Target, a DUF3299 domain-containing protein from Phaeodactylibacter xiamenensis: MLNRYCFTLLICLTAFLANAQETIDWKLLSKVKFRTDYIEDLGAYYMKPKFSKEVEAYQGKEVILSGYFIPFNEQKMFFILSRYPLSSCYFCGAAGPESVVELQLKPEAVRRFRMDEQLTFKGKLTLNVNDIDHCNYILKNAEPYEP

Starting design, a 94-residue minibinder: NNSNKKLSEEDIEEIDKLLDKKDFEKLDKLLDKLDKKYPDSPAPKNLKALALLFELQAFIAGERGGPDKEAYDKKINEYKEKFIKRVEEFIKSQ

Here is the predicted structure of the unmutated complex.
Amino acid sequence: MLNRYCFTLLICLTAFLANAQETIDWKLLSKVKFRTDYIEDLGAYYMKPKFSKEVEAYQGKEVILSGYFIPFNEQKMFFILSRYPLSSCYFCGAAGPESVVELQLKPEAVRRFRMDEQLTFKGKLTLNVNDIDHCNYILKNAEPYEP
Amino acid sequence: NNSNKKLSEEDIEEIDKLLDKKDFEKLDKLLDKLDKKYPDSPAPKNLKALALLFELQAFIAGERGGPDKEAYDKKINEYKEKFIKRVEEFIKSQ
Repeated sequence: MLNRYCFTLLICLTAFLANAQETIDWKLLSKVKFRTDYIEDLGAYYMKPKFSKEVEAYQGKEVILSGYFIPFNEQKMFFILSRYPLSSCYFCGAAGPESVVELQLKPEAVRRFRMDEQLTFKGKLTLNVNDIDHCNYILKNAEPYEP
Repeated sequence: NNSNKKLSEEDIEEIDKLLDKKDFEKLDKLLDKLDKKYPDSPAPKNLKALALLFELQAFIAGERGGPDKEAYDKKINEYKEKFIKRVEEFIKSQ
């Protein structure tokens, strides 16, 4: 009684579920190390992120992340979601590039959020190894999310 | 284009260990020591600029003195000015 239509439907269902949104946290994003590497073409060193396999599994996926909003440069539309609020400094020694995510907002989602406001965003997680003009973590096509 | 552009593997390993610890004070002291030890190498100046940029990212992420936007912006500008100066020193050493 096993037929090709049942198998085809199962494959389609699993492909559909693989595109579902996944909630991530800062514990996951902390699974990265930084290594000093010499770039022959540039004639210079660079401090490269080495993402764990667990983090790499989320590259290009739609994710949901909560954090603290920081309008780092409003004129250039450079917005940050931070692990820690600006009002807290007692855990600062553990922070690094893994504790920020660059928010690249959808045009229709661009509005005035308050600094240090705790917000939740959804967007496409992008892992940036080589572009020094951007954060190591980027959330593309980002928009506010309320569960 | 010459062999003095690279530090030893031992020095790089020590730098990476301090990055893992987020110990920016010790990292800055180490790079100053390497700059004096290898005055003909551009690498310590290169790495002093990168270490400052890494520290700035940590500051953005959570090493803050509070929610005062004016104080935050002032500190960011201090990091940017120091970074530009270190990049200029690296370029001159090339």

The binder lay against the target's strands around F34, R35, T36, Y38, Y45 and M47, mainly using its N-terminal loop and first and third helices. Target loops spanning R83 to G96 lay nearby. All structures and changes in binding described here came from computation, not experiment. Each trial altered the parent sequence, meaning the best design up to that point.

Trial 1, L47A/F54M, changed two third-helix residues: L47 rested on the target's T36 and Y45, and F54 on its F34 and M47. Binding was predicted to weaken greatly, and no reliable pose emerged. Trimming the leucine and removing the ring probably cost too much hydrophobic contact.

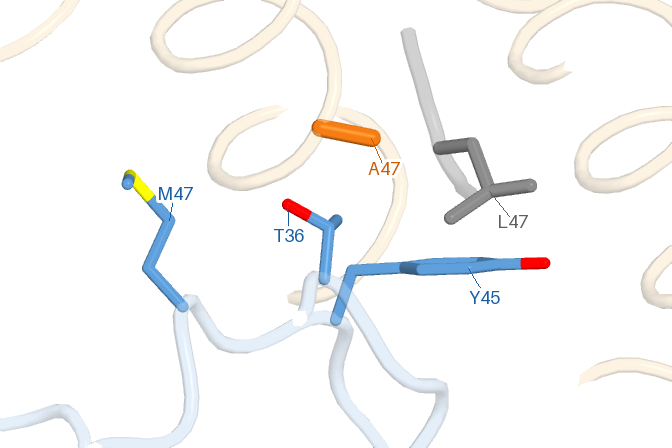
L47A beside target T36, Y45 and M47, with the old side chain gray, the new one orange and target residues blue. Each close-up shows one of several predicted models, with close polar atoms joined by dashes; the discussion ignores those that don't recur across predictions.

Trial 2 made D16Y/E63F. In the first helix, D16 touched the target's R35 and hydrogen-bonded to its T36 side chain and backbone; E63 had no regular partner. Computed binding fell steeply, leaving the pose uncertain. A bulky tyrosine could probably not reproduce the aspartate's short hydrogen bonds.

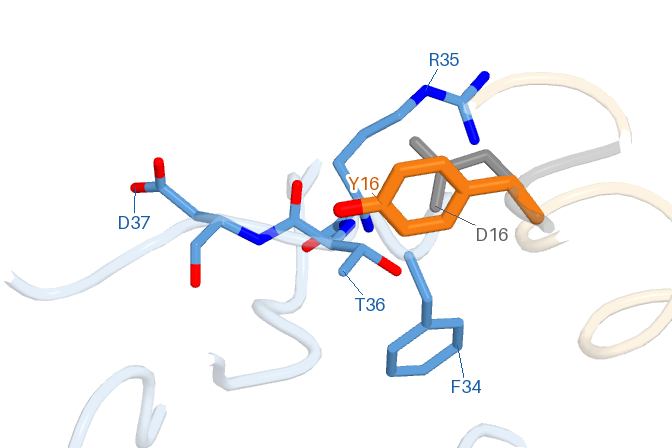
D16Y overlaid on the parent pose, near target R35 and T36.

In trial 3, K22T/L50R replaced a loop lysine without lasting contacts and a third-helix leucine lying against the target's M47. The pair was predicted to diminish binding. T22 grazed the target's A94 and A95, while R50 touched its M47 and I132 and hydrogen-bonded to the Y45 backbone. Those gains may not have repaid partly burying a charge.

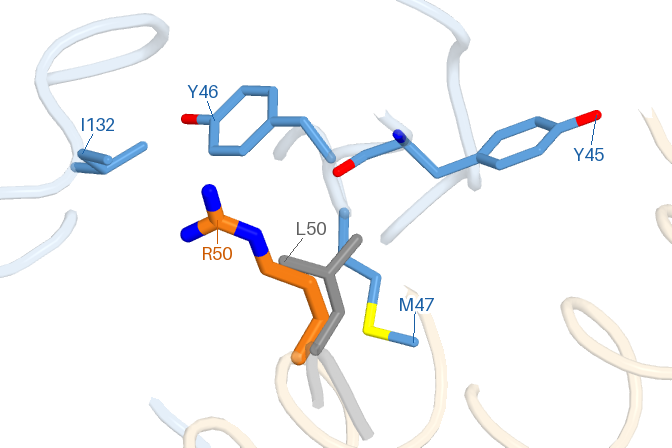
L50R with target Y45, M47 and I132.

Trial 4, K6A/L50F, changed the same leucine along with K6, which leaned on the target's Y38 and formed a salt bridge with its E40. Predicted binding dropped sharply. A6 only brushed the target's Y45, and F50 met its Y46 and M47. The binder's K5 took over the salt bridge, but its F90 left the target's A44, so the larger ring may have disturbed the fit.

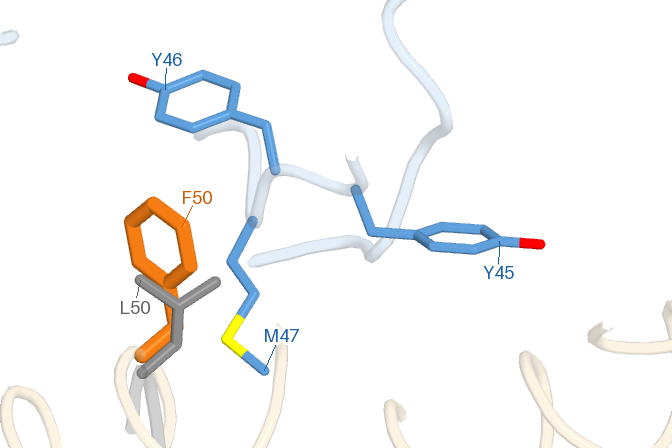
L50F near target Y45, Y46 and M47, with the old binder overlaid on the new pose.

Trial 5 combined L47Y/L50S, replacing both leucines over the target's T36, Y45 and M47. Binding was predicted to weaken severely, with no dependable pose. Tyrosine may have crowded one spot while serine left the other underfilled.

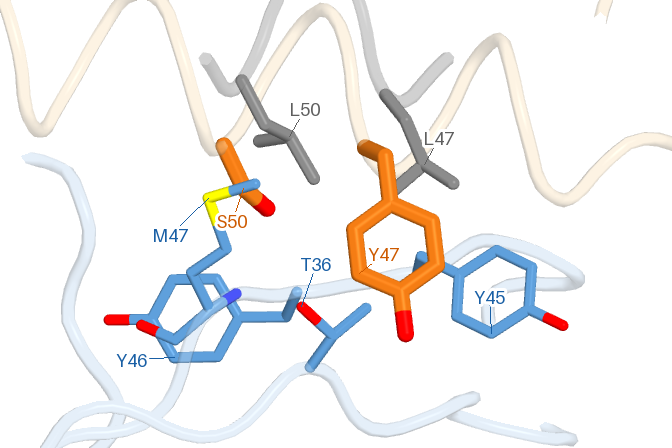
L47Y/L50S overlaid on the parent pose, beside target T36, Y45 and M47.

Trial 6 was L7M/A51M/Q57E. L7 made a backbone hydrogen bond to the target's Y45, A51 had no regular contact, and Q57 skimmed the target's G96 and P97. Computed binding went far down, and the binder could not be placed with confidence. Crowding by M51 or repulsion between E57 and the target's E98 were possible causes.

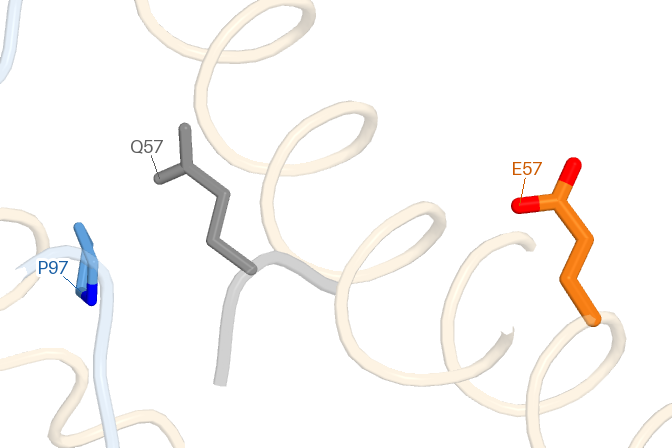
Q57E overlaid on the parent pose, near target P97.

In trial 7, K5R/L47I/A61L, the old K5 lay on the target's Y38, L47 covered its T36 and Y45, and A61 had no steady partner. The set was predicted to diminish binding greatly. The pose moved, yet R5 and I47 kept the same partners and L61 found none, so the contacts did not explain the loss.

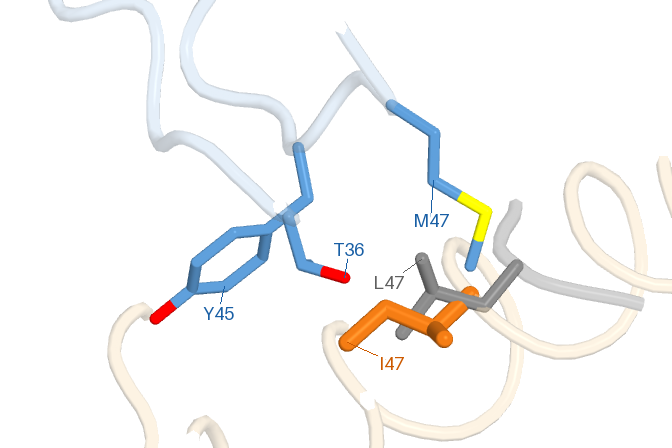
L47I with target T36, Y45 and M47.

Trial 8, K6P/R64P, replaced the lysine paired with the target's E40 and a loop arginine that grazed its Y84. Computed binding went down. In a shifted pose, P6 touched the target's Y38 and Y45, and P64 its Y84. Losing the salt bridge or stiffening the loops may have outweighed this packing.

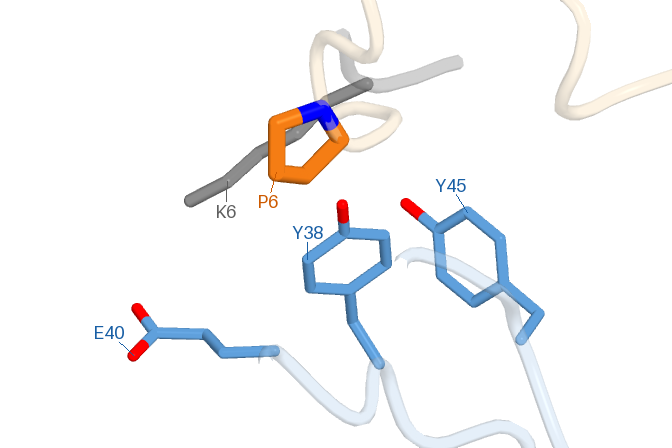
K6P with target Y38, E40 and Y45.

Trial 9, D40N/A61E/R64Y, changed that arginine and two residues without lasting target contacts. This combination was predicted to strengthen binding and became the parent sequence. The pose shifted: E61 formed a salt bridge with the target's R83, and Y64 settled against its Y84, P85 and S88, while N40 stayed unengaged. The binder's I60 also reached the target's Y84, and Q57 touched its E98 and hydrogen-bonded to its S99, although binder F90 left A44. A complementary charge and an aromatic ring probably secured this second patch, but neither was tested alone.

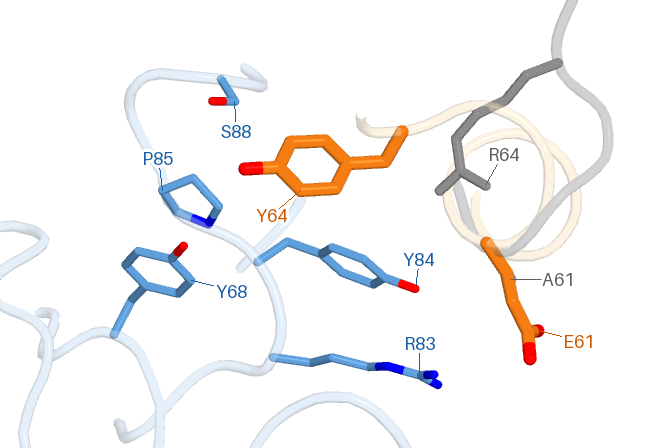
R64Y and A61E near target R83, Y84, P85 and S88, with the old binder overlaid on the new pose.

Trial 10, L47A/Q57H, altered the leucine over the target's T36 and Y45 and the glutamine at its E98 and S99. Predicted binding declined steeply. H57 hydrogen-bonded to the target's E98 in place of S99, while A47 lost steady contact and binder K5 left the target's Y38. As in trial 1, alanine was probably too short.

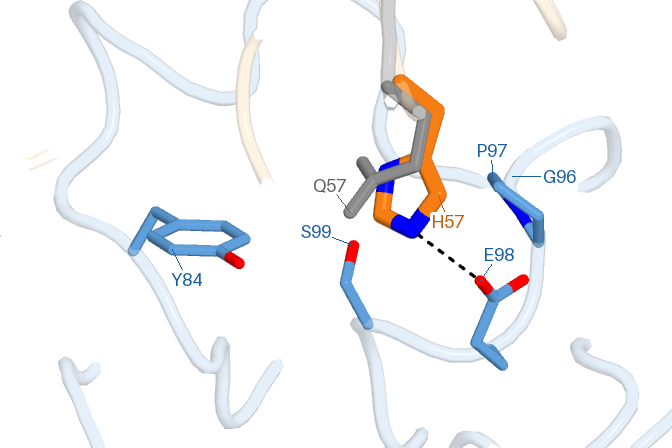
Q57H with target P97, E98 and S99.

Trial 11 made K5S/N46G/K80L. K5 touched the target's Y38, N46 lay against its Y45 and hydrogen-bonded to that backbone, and K80 had no regular partner. Binding was predicted to weaken greatly. The pose shifted, and none of the new residues held a contact. Besides removing a hydrogen bond, glycine may have loosened the third helix.

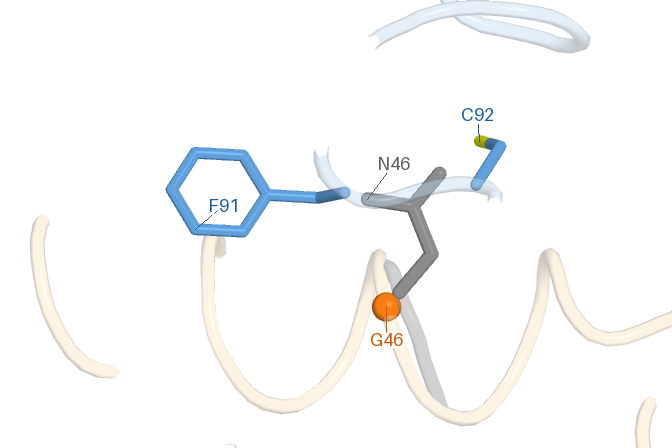
N46G with target F91 and C92, the old binder overlaid on the new pose.

In trial 12, E61I/Y72N replaced the glutamate paired with the target's R83 and a fourth-helix tyrosine that brushed its S88. Computed binding fell a long way. I61 merely skimmed the target's Y84 and E98, N72 was unengaged, and in the altered pose Q57 and Y64 lost contacts too. The salt bridge had probably helped hold this end in place.

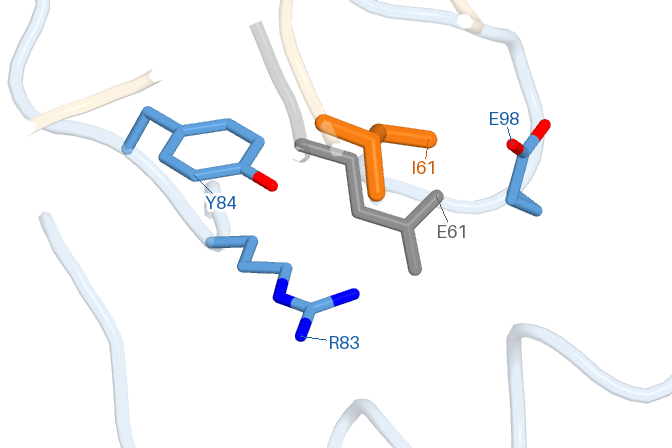
E61I with target R83, Y84 and E98.

Trial 13 was L19M/L53F/E61D. L19 touched the target's F34 and M47, L53 grazed its F91 and A95, and E61 paired with its R83. Predicted binding was essentially unchanged, and the parent sequence stayed. F53 spread across the target's G93 to P97, while M19 kept only M47. D61 traded the salt bridge for a hydrogen bond to the target's Y84 and sat near its like-charged E98. Gains and losses may have cancelled.

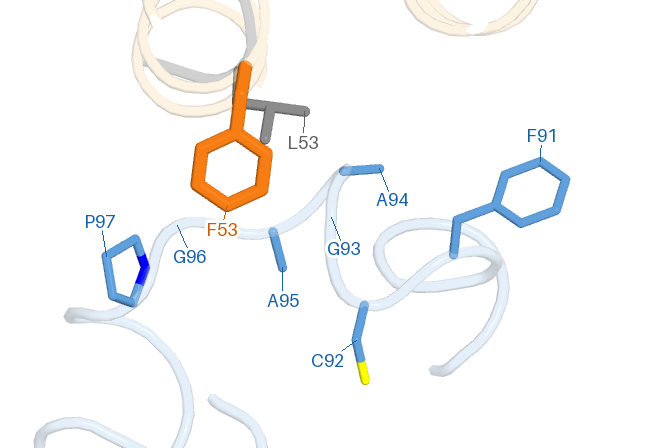
L53F alongside target G93 to P97.

Trial 14, K5M/D20Q/Y64K, replaced the lysine on the target's Y38, the aspartate salt-bridged to its R35, and the tyrosine on its Y84, P85 and S88. These substitutions were predicted to diminish binding severely. M5 only brushed the target's Y38 and Y45, and neither Q20 nor K64 held a contact. Both patches probably suffered at once.

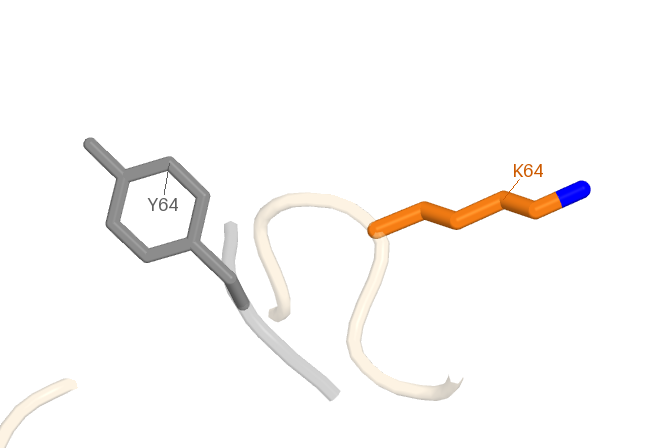
Y64K with the old binder overlaid on the new pose, and no target residue near enough to draw.

Trial 15, I12R/Q57H, changed a first-helix isoleucine resting on the target's T36 and Y45, and the glutamine at its E98 and S99. Computed binding dropped sharply, without a trustworthy pose. Arginine likely suited that nonpolar contact poorly, though H57 was also present in the trial 10 loss.

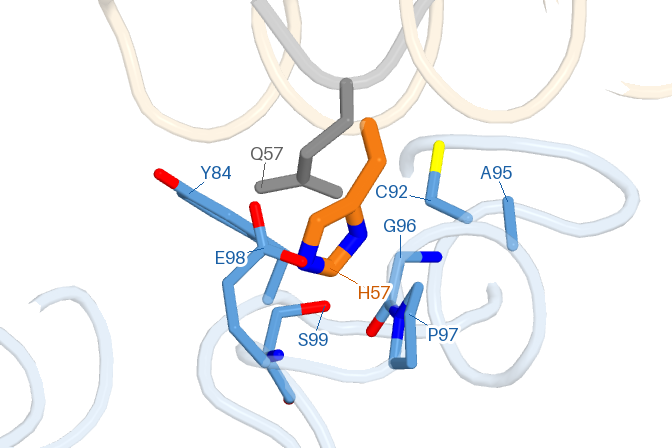
Q57H overlaid on the parent pose, near target G96, P97, E98 and S99.

In trial 16, L47M/N77W replaced the leucine on the target's T36 and Y45 and an unengaged fourth-helix asparagine. Binding was predicted to weaken. The new methionine kept both partners and W77 found none, so the contacts offered no clear reason.

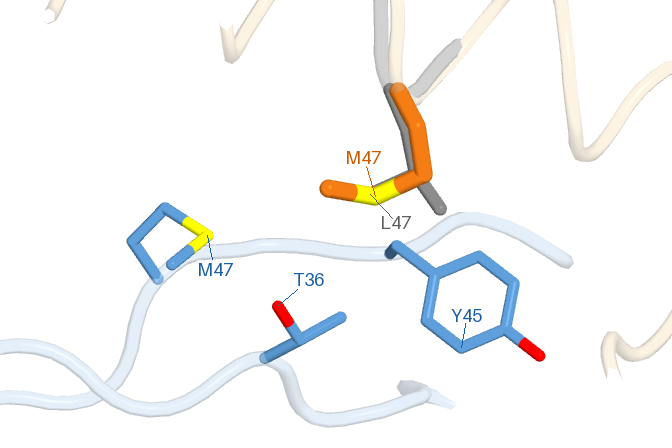
L47M with target T36, Y45 and M47.

Trial 17, E25K/L56S, changed second- and third-helix residues that had no lasting target contact. The pair was predicted to boost binding and was carried forward. K25 remained unengaged, but S56 hydrogen-bonded to the target's A94 backbone, and binder L53 settled onto the target's G93, A94 and A95, while Q57 lost its bond to S99. A small hydroxyl side chain may have let the helix sit closer to this loop, whose small residues leave its backbone accessible.

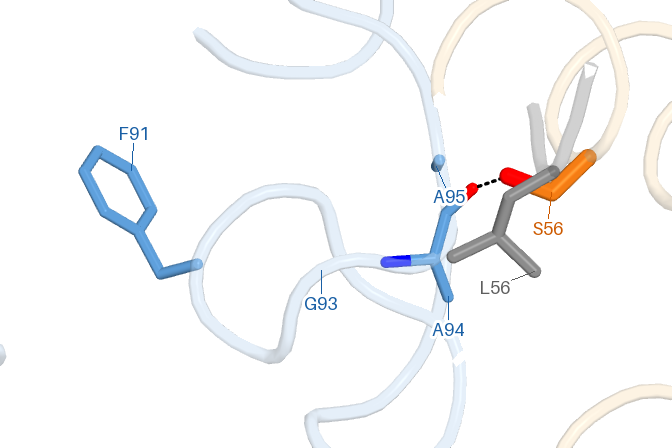
L56S with target G93, A94 and A95.

That variant was the best overall, carrying E25K/D40N/L56S/A61E/R64Y, with a confidently modelled interface and predicted binding far stronger than at the start.

Final sequence: NNSNKKLSEEDIEEIDKLLDKKDFKKLDKLLDKLDKKYPNSPAPKNLKALALLFESQAFIEGEYGGPDKEAYDKKINEYKEKFIKRVEEFIKSQ

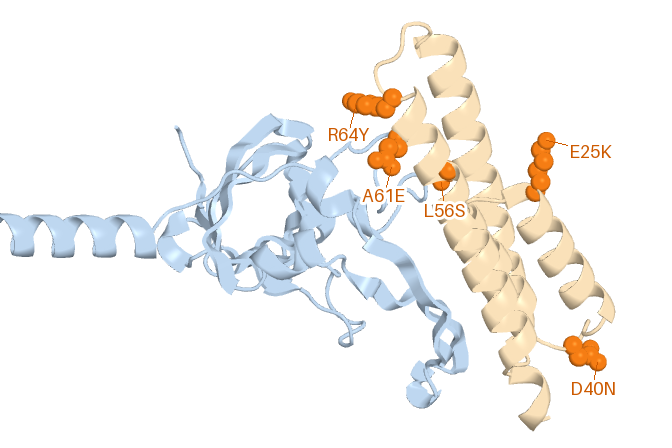
The final complex, with the target pale blue, the binder pale orange and side chains that differ from the start as orange spheres.

The predictions favored a binder that held both the target's strands and its loops. Over the target's F34, T36, Y45 and M47, they favored hydrophobic side chains at binder I12, L47, L50 and F54. Around these, binder D16 and N46 supplied hydrogen bonds, while D20 and K6 complemented the target's R35 and E40. At the loops, they favored glutamate at binder position 61 for the target's R83, an aromatic ring at 64 for its Y84 and P85, and a small hydrogen-bonding residue at 56 for its A94 backbone. Binder L53, Q57 and I60 filled out that patch, with Y72 and K80 adding hydrogen bonds to the target's S88 and S87.

The predictions argued against shrinking, enlarging or charging the hydrophobic core and against stripping away its polar partners. Every variant that replaced binder L47, L50 or Q57 had weaker computed binding, even with isoleucine or methionine at 47. Since substitutions always came in groups, these preferences remain inferences about each position.